The target was a bacterial type II toxin-antitoxin system YafQ family toxin.

Target sequence: MMKIRFKKSFWKYYAKLTSKQRKAVDRAIVIFRKDPFSPKLRNHSLRGKLSDERSIVAGYDLRIIFREEGGYCLVIMITVGTHDEVYK

Starting nanobody, numbered sequentially along its chain: QVQLVESGGGLVQAGDSLRVSCAGSGFIPRLSVRGWFRQAPGKEREFVASIDWDGSTDYADSVRGRFTISRDNAESMMYLQMNSLKPEDTAVYYCAAGFDTYDTYRSESDYQYWGQGTQVTVSS

Backbone model:
């Protein structure tokens, strides 16, 4: 079973989202727990030679940044925000 | 700021039923595990019941079959229905919420937010 941990930074930005945005993020996390490679999530590695971070779609303009260990035995949800906020 | 507030405690007789509630305020995500713990005078706080964000429940052996945990995500509410109460159930009942996923939710350290408790007293 996949273990999911959330950094405090994730909750900091999550709390700033609207109610509609939080529902979209919640839905994405539900899909992710069942299948992190669902096509709906567009799970992909972030660019950068030293980056171990990955991204999934969490709504129209929302992304969740995470990392995984041991083939998704452990997932750390790092942050959430708009495309411009998380990729800059 | 997240706050959890228990209500519905009171004095009842053995064999009675009682429903305690836990109201959440602030940004409590729907994707949270909720739990009930209790502490009798002079004892360590112990696990009672948990409900995961997918609806999966767990119960301590001492309450299994008598207590039912439930949640209403639309209202950020959690409930513990306690039937066939015994004097041994006398305790302060605490609700708790956690955001991380674990294999079980029986440990206090699995939960990040706690209420202040509601007293349940069961007289013989």

Nothing was measured in the lab: every structure was computed, and every effect was judged from the predicted interface.

The first variant put aspartate in place of Tyr102, in the binder's CDR3, and ranked lower than the starting design, which remained the reference. The tyrosine had rested against the target's Arg5. An acid might seem a natural partner for arginine, but the variant could not be placed reliably on the target, so no new contacts were available to explain the drop.

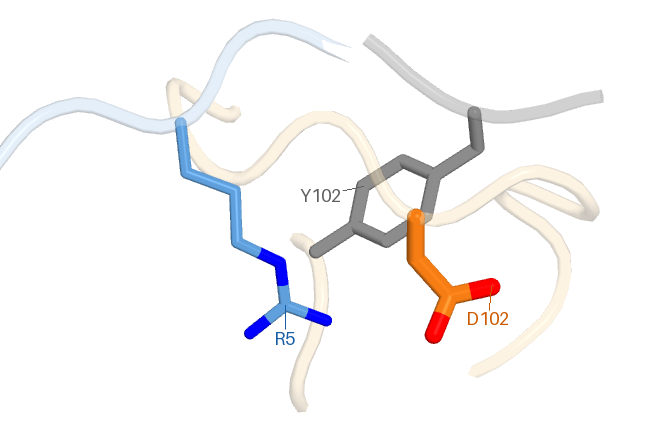
Aspartate (orange) in place of Tyr102 (gray), with the target's Arg5 in blue. Throughout, dashed lines are the polar contacts of just the one model drawn; the text counts only contacts that most of the models share.

Glycine in place of Tyr102 ranked about level with the reference. The packing against the target's Arg5 disappeared, as did a hydrogen bond to that arginine from the backbone of the binder's Thr101. Glycine only grazed the target's Met1, Met2, Lys3 and Arg33, which suggested that the ring was dispensable in this setting. The swap was not kept.

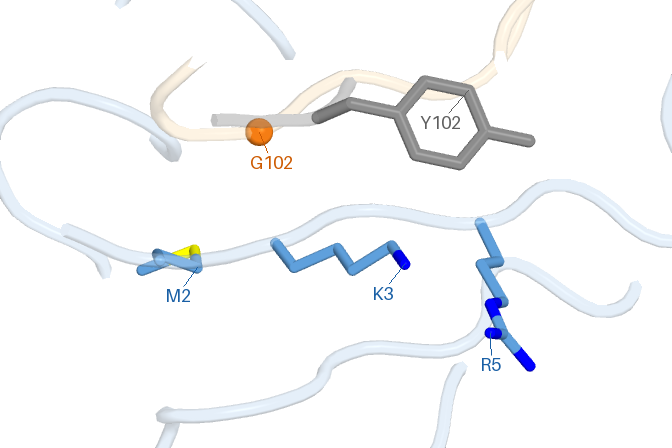
Glycine in place of Tyr102, near the target's Met2, Lys3 and Arg5.

Tyrosine in place of Phe99, also in CDR3, was predicted to impair binding and was dropped. The phenylalanine had packed against Trp11 on a target helix, whereas the variant had no dependable pose. The added hydroxyl may have been poorly suited to that largely nonpolar contact.

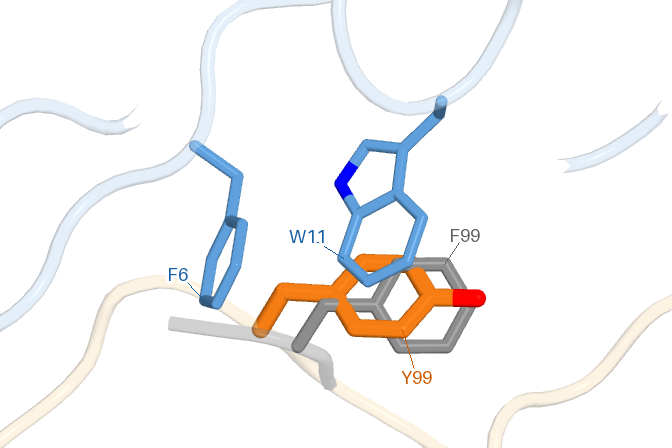
Tyrosine in place of Phe99, laid onto the earlier design's pose beside the target's Phe6 and Trp11.

With phenylalanine in place of Thr101 in CDR3, the modelled interaction got far stronger, and this variant became the reference. Threonine had offered hydrogen bonds to the target's Ile4 and Arg5. Phenylalanine kept the backbone-to-backbone bond with Ile4 and set its ring among the target's Ile4 and Phe6, on a strand, and Ile29 and Arg33, on a helix. Covering this mostly hydrophobic patch probably outweighed the lost polar contacts. Nearby, the binder's Trp53 let go of Ile29 and Arg33, its Tyr102 moved from the target's Arg5 to Lys3, and its Asp103 reached the target's Met1.

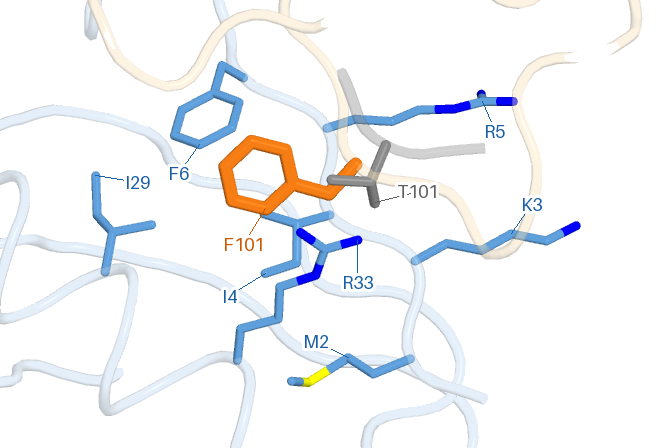
Phenylalanine in place of Thr101, with the target's Ile4, Arg5, Phe6, Ile29 and Arg33.

Glycine in place of Tyr102, tried on the new reference, ranked lower. Here the tyrosine had leaned on the target's Lys3 and hydrogen-bonded through its backbone to the target's Arg33, while glycine only brushed them. The binder's Phe27 also traded the target's Trp11 for Arg22. Tyrosine stayed, its value apparently depending on how the surrounding loop sat.

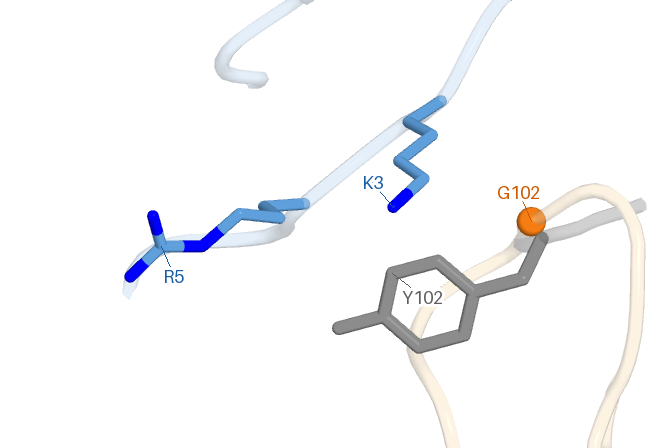
Glycine in place of Tyr102, beside the target's Lys3 and Arg5.

Proline in place of Glu108, further along CDR3, left predicted binding essentially unchanged and was not adopted. Neither residue made lasting contact with the target. The binder's Phe27 again shifted from the target's Trp11 to Arg22, so that shift alone seemed to matter little.

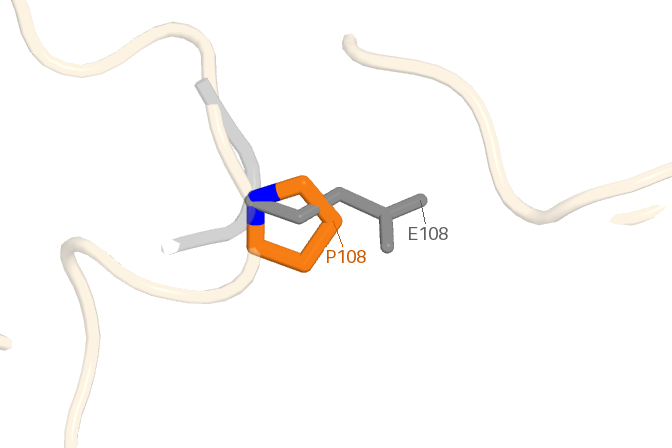
Proline in place of Glu108, with no target residue close enough to be drawn.

The next variant combined isoleucine in place of Arg30 and phenylalanine in place of Leu31, both in CDR1, with alanine in place of Gly98 in CDR3. It was predicted to improve binding and became the reference. Where arginine had only skimmed the target's Asp26, isoleucine packed against it and added a hydrogen bond from its own backbone. Phe31 retained leucine's contacts with the target's Asp26 and Ile29, gave up Val30 and reached Phe6 and Trp11, plausible partners for an aromatic ring. Position 98 had no steady contact before or after. Elsewhere, the binder's Phe27 moved from Trp11 to Arg22, and its Tyr102 and Asp103 lost their packing on the target's Lys3 and Met1. Because the swaps came together, none could be credited alone.

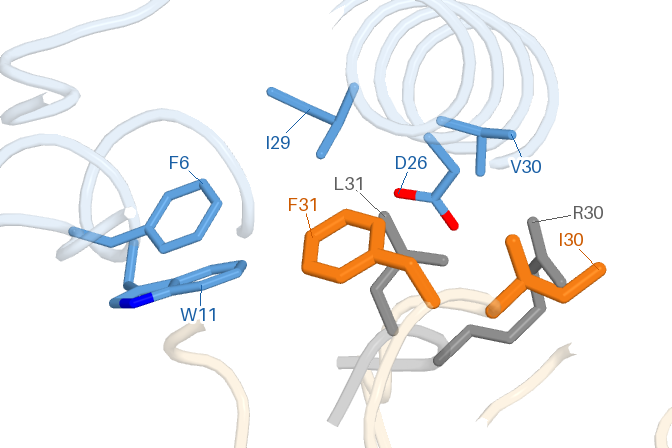
Phenylalanine in place of Leu31 and isoleucine in place of Arg30, with the target's Phe6, Trp11, Asp26, Ile29 and Val30.

Phenylalanine in place of Trp53, in CDR2, ranked higher and was carried forward as the reference. Tryptophan had packed against the target's Val30, which the smaller ring hardly reached. No new contact appeared, so the contacts did not explain the gain.

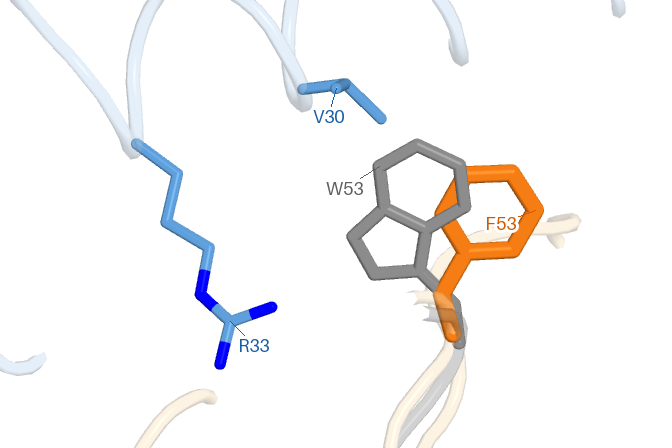
Phenylalanine in place of Trp53, near the target's Val30 and Arg33.

Arginine in place of Pro29, in CDR1, made the modelled interaction far weaker, and the reference stood. Proline had sat against the target's Trp11. Arginine lost that contact and only grazed the target's Asp26 despite their opposite charges, while the backbone hydrogen bond from the binder's Ile30 to Asp26 vanished. Proline probably supplied both a compact nonpolar surface and a restraint on the loop's shape.

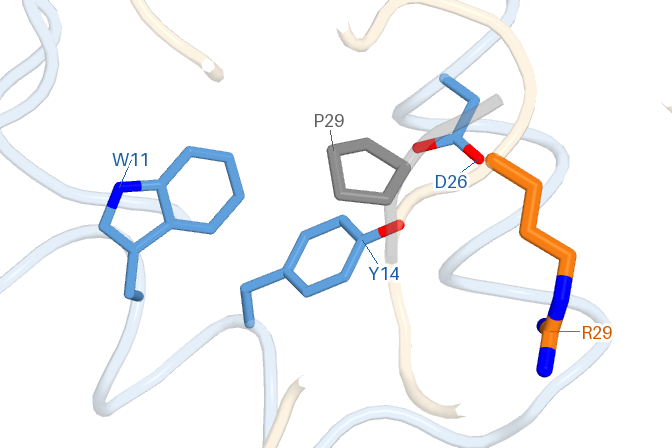
Arginine in place of Pro29, with the target's Trp11, Tyr14 and Asp26.

A variant carrying serine in place of Pro29, asparagine in place of Asp52 in CDR2 and glutamate in place of Asp103 in CDR3 ranked far lower and was discarded. It gave no trustworthy pose. In the reference, Pro29 had met the target's Trp11, Asp52 had formed a salt bridge with the target's Arg33, and Asp103 had lightly touched the target's Met1 and Lys3. Removing the proline or neutralizing the salt bridge could each have hurt, but the effects could not be separated.

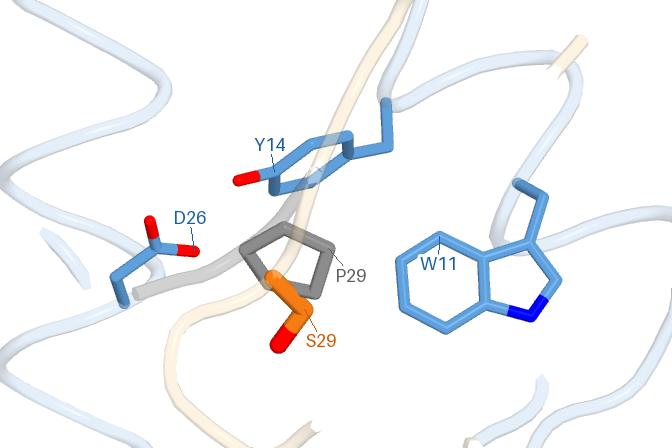
Serine in place of Pro29, with the target's Trp11, Tyr14 and Asp26.

Asparagine in place of Asp103 made no appreciable difference to the ranking and was not kept. Both side chains made only glancing contact with the target's Met1 and Lys3, so the charge at this edge of the interface appeared to contribute little.

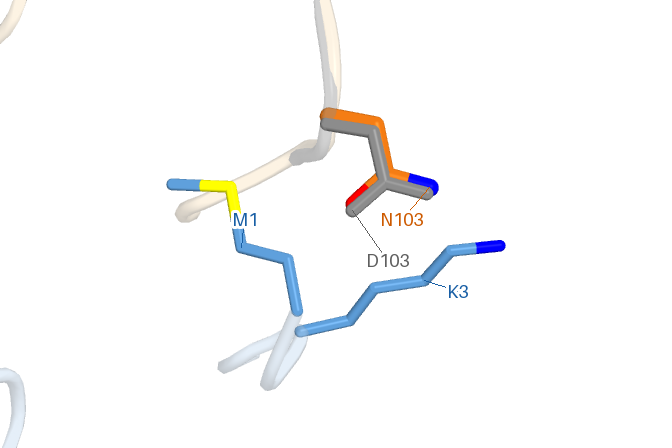
Asparagine in place of Asp103, near the target's Met1 and Lys3.

Tyrosine in place of Pro29 was predicted to impair binding severely, and proline stayed. An aromatic ring could in principle have taken over the packing against the target's Trp11, but no reliable placement emerged. Like the other replacements here, it pointed to a need for proline's small size or rigid backbone.

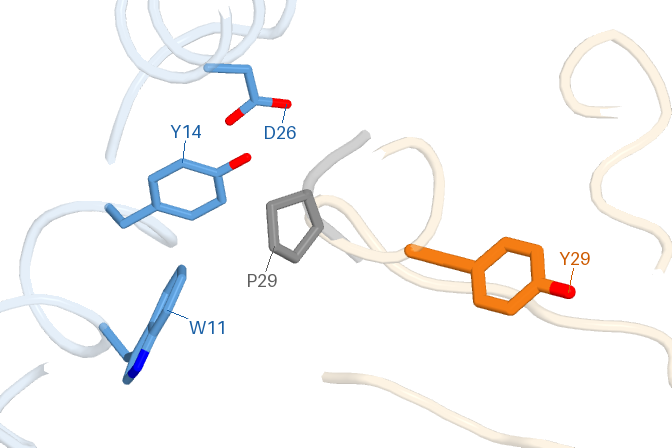
Tyrosine in place of Pro29, laid onto the earlier design's pose beside the target's Trp11, Tyr14 and Asp26.

The modelled interaction held steady with methionine in place of Ile30. Methionine preserved both the packing and the backbone hydrogen bond with the target's Asp26, and extended to the target's Arg27 without evident benefit. Either nonpolar side chain seemed adequate, and the reference kept isoleucine.

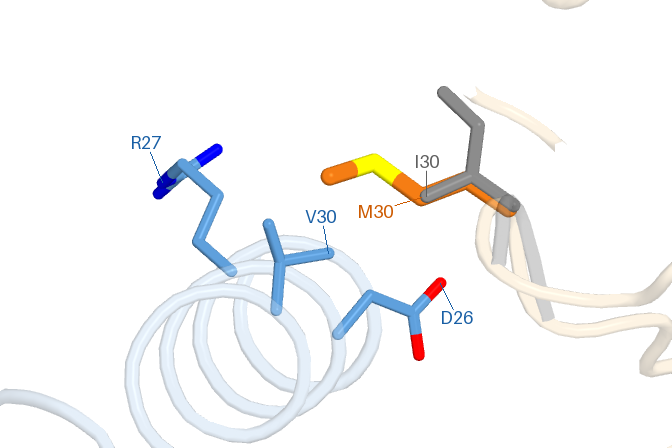
Methionine in place of Ile30, with the target's Asp26, Arg27 and Val30.

Glutamine in place of Tyr102 ranked about the same as the reference and was not taken up. By this stage the tyrosine only brushed the target's Met1, leaving little to lose. Glutamine formed a hydrogen bond with the target's Arg5, while the binder's Phe101 lost contact with the target's Phe6, changes that may have offset each other.

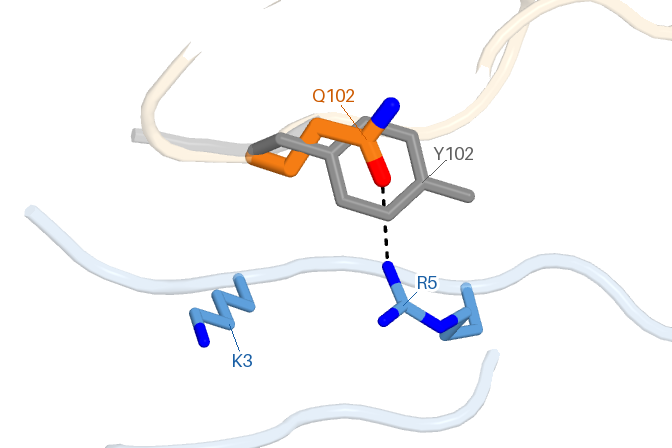
Glutamine in place of Tyr102, beside the target's Lys3 and Arg5.

Serine in place of Phe99 weakened the modelled interaction and was rejected. Serine still lay against the target's Trp11, the binder's Pro29 gained contact with the target's Tyr14, and its Asp103 formed a salt bridge with the target's Lys3. The contacts alone therefore did not account for the loss. Taken with the tyrosine result, it suggested that this position preferred a wholly nonpolar ring.

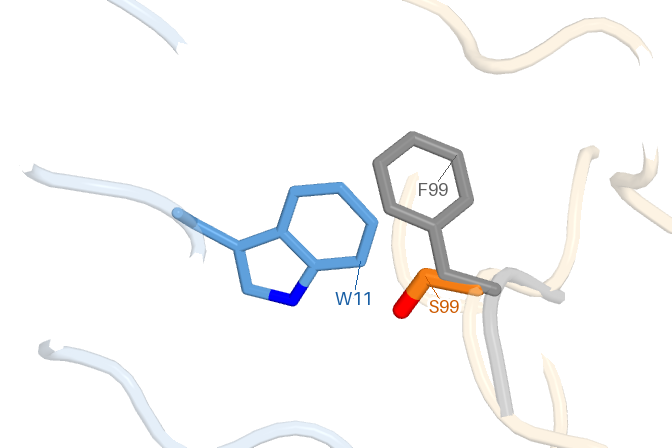
Serine in place of Phe99, beside the target's Trp11.

Lysine in place of Asp100, tryptophan in place of Phe101 and phenylalanine in place of Asp103, made together in CDR3, ranked far lower and were not kept. Asp100 had packed against the target's Arg5 and hydrogen-bonded to the backbone of its Phe6, whereas lysine only grazed its Ile4. Tryptophan held the backbone bond to Ile4 and the packing on the target's Ile4 and Arg33, but lost Phe6 and Ile29. The binder's Phe103 and Phe53 gained packing on the target's Met1 and Arg33, respectively. A positive charge near Arg5 and an oversized ring at 101 were both plausible causes, though neither was tested alone.

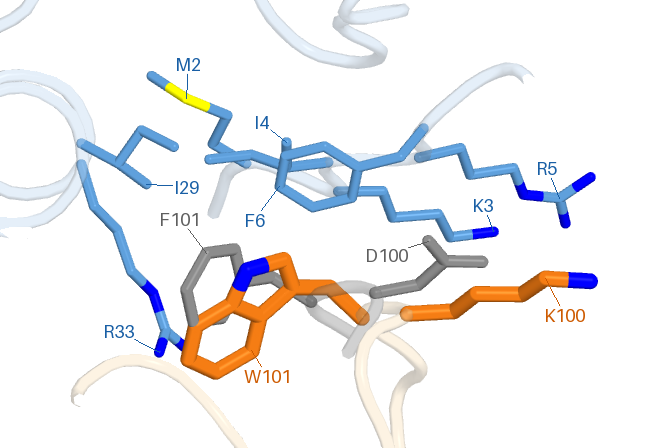
Tryptophan in place of Phe101 and lysine in place of Asp100, with the target's Ile4, Arg5, Phe6, Ile29 and Arg33.

The best design overall carried isoleucine in place of Arg30, alanine in place of Gly98, and phenylalanine in place of each of Leu31, Trp53 and Thr101. It ranked far higher than the starting nanobody, and its interface was predicted with confidence.

Final sequence: QVQLVESGGGLVQAGDSLRVSCAGSGFIPIFSVRGWFRQAPGKEREFVASIDFDGSTDYADSVRGRFTISRDNAESMMYLQMNSLKPEDTAVYYCAAAFDFYDTYRSESDYQYWGQGTQVTVSS

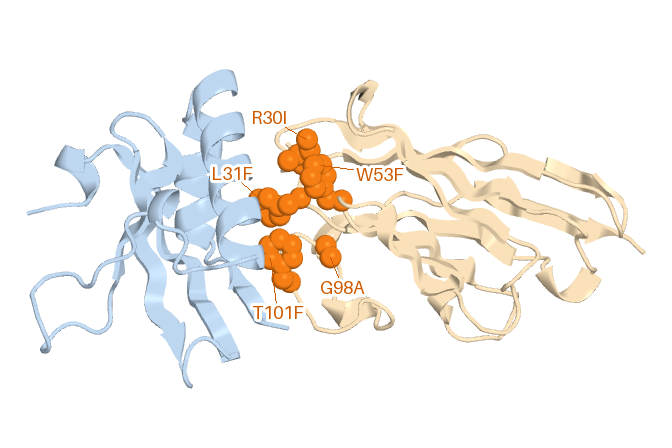
The whole final complex, with the target in pale blue, the binder in pale orange and the side chains that differ from the start as orange spheres.

The predictions favored a binder that covered the target's Ile4, Phe6, Trp11 and Ile29 with well-fitted nonpolar side chains. Phenylalanine at binder position 101 had the clearest support, bridging strand and helix while its backbone paired with the target's Ile4. The binder's Pro29 and Phe99, both against the target's Trp11, outranked every replacement tried, and phenylalanine was preferred to tryptophan at 53. Isoleucine or methionine at 30 and phenylalanine at 31 suited the surface around the target's Asp26, although the gain there was seen only in a combination that included Ala98.

Around this core, the binder's Phe27 lay on the target's Tyr14, Ala15 and Arg22, its Asp52 paired with the target's Arg33, and its Asp100 met the target's Arg5 and Phe6 backbone. These looked worth preserving, though none was swapped alone. Binder positions 103 and 108 each tolerated a single swap without gain, while tolerance at 102 depended on the residue and its surroundings. The predictions argued against replacing Pro29, putting a hydroxyl-bearing side chain at 99 or aspartate at 102, and, less certainly, removing the acids at 52 and 100 or enlarging the ring at 101.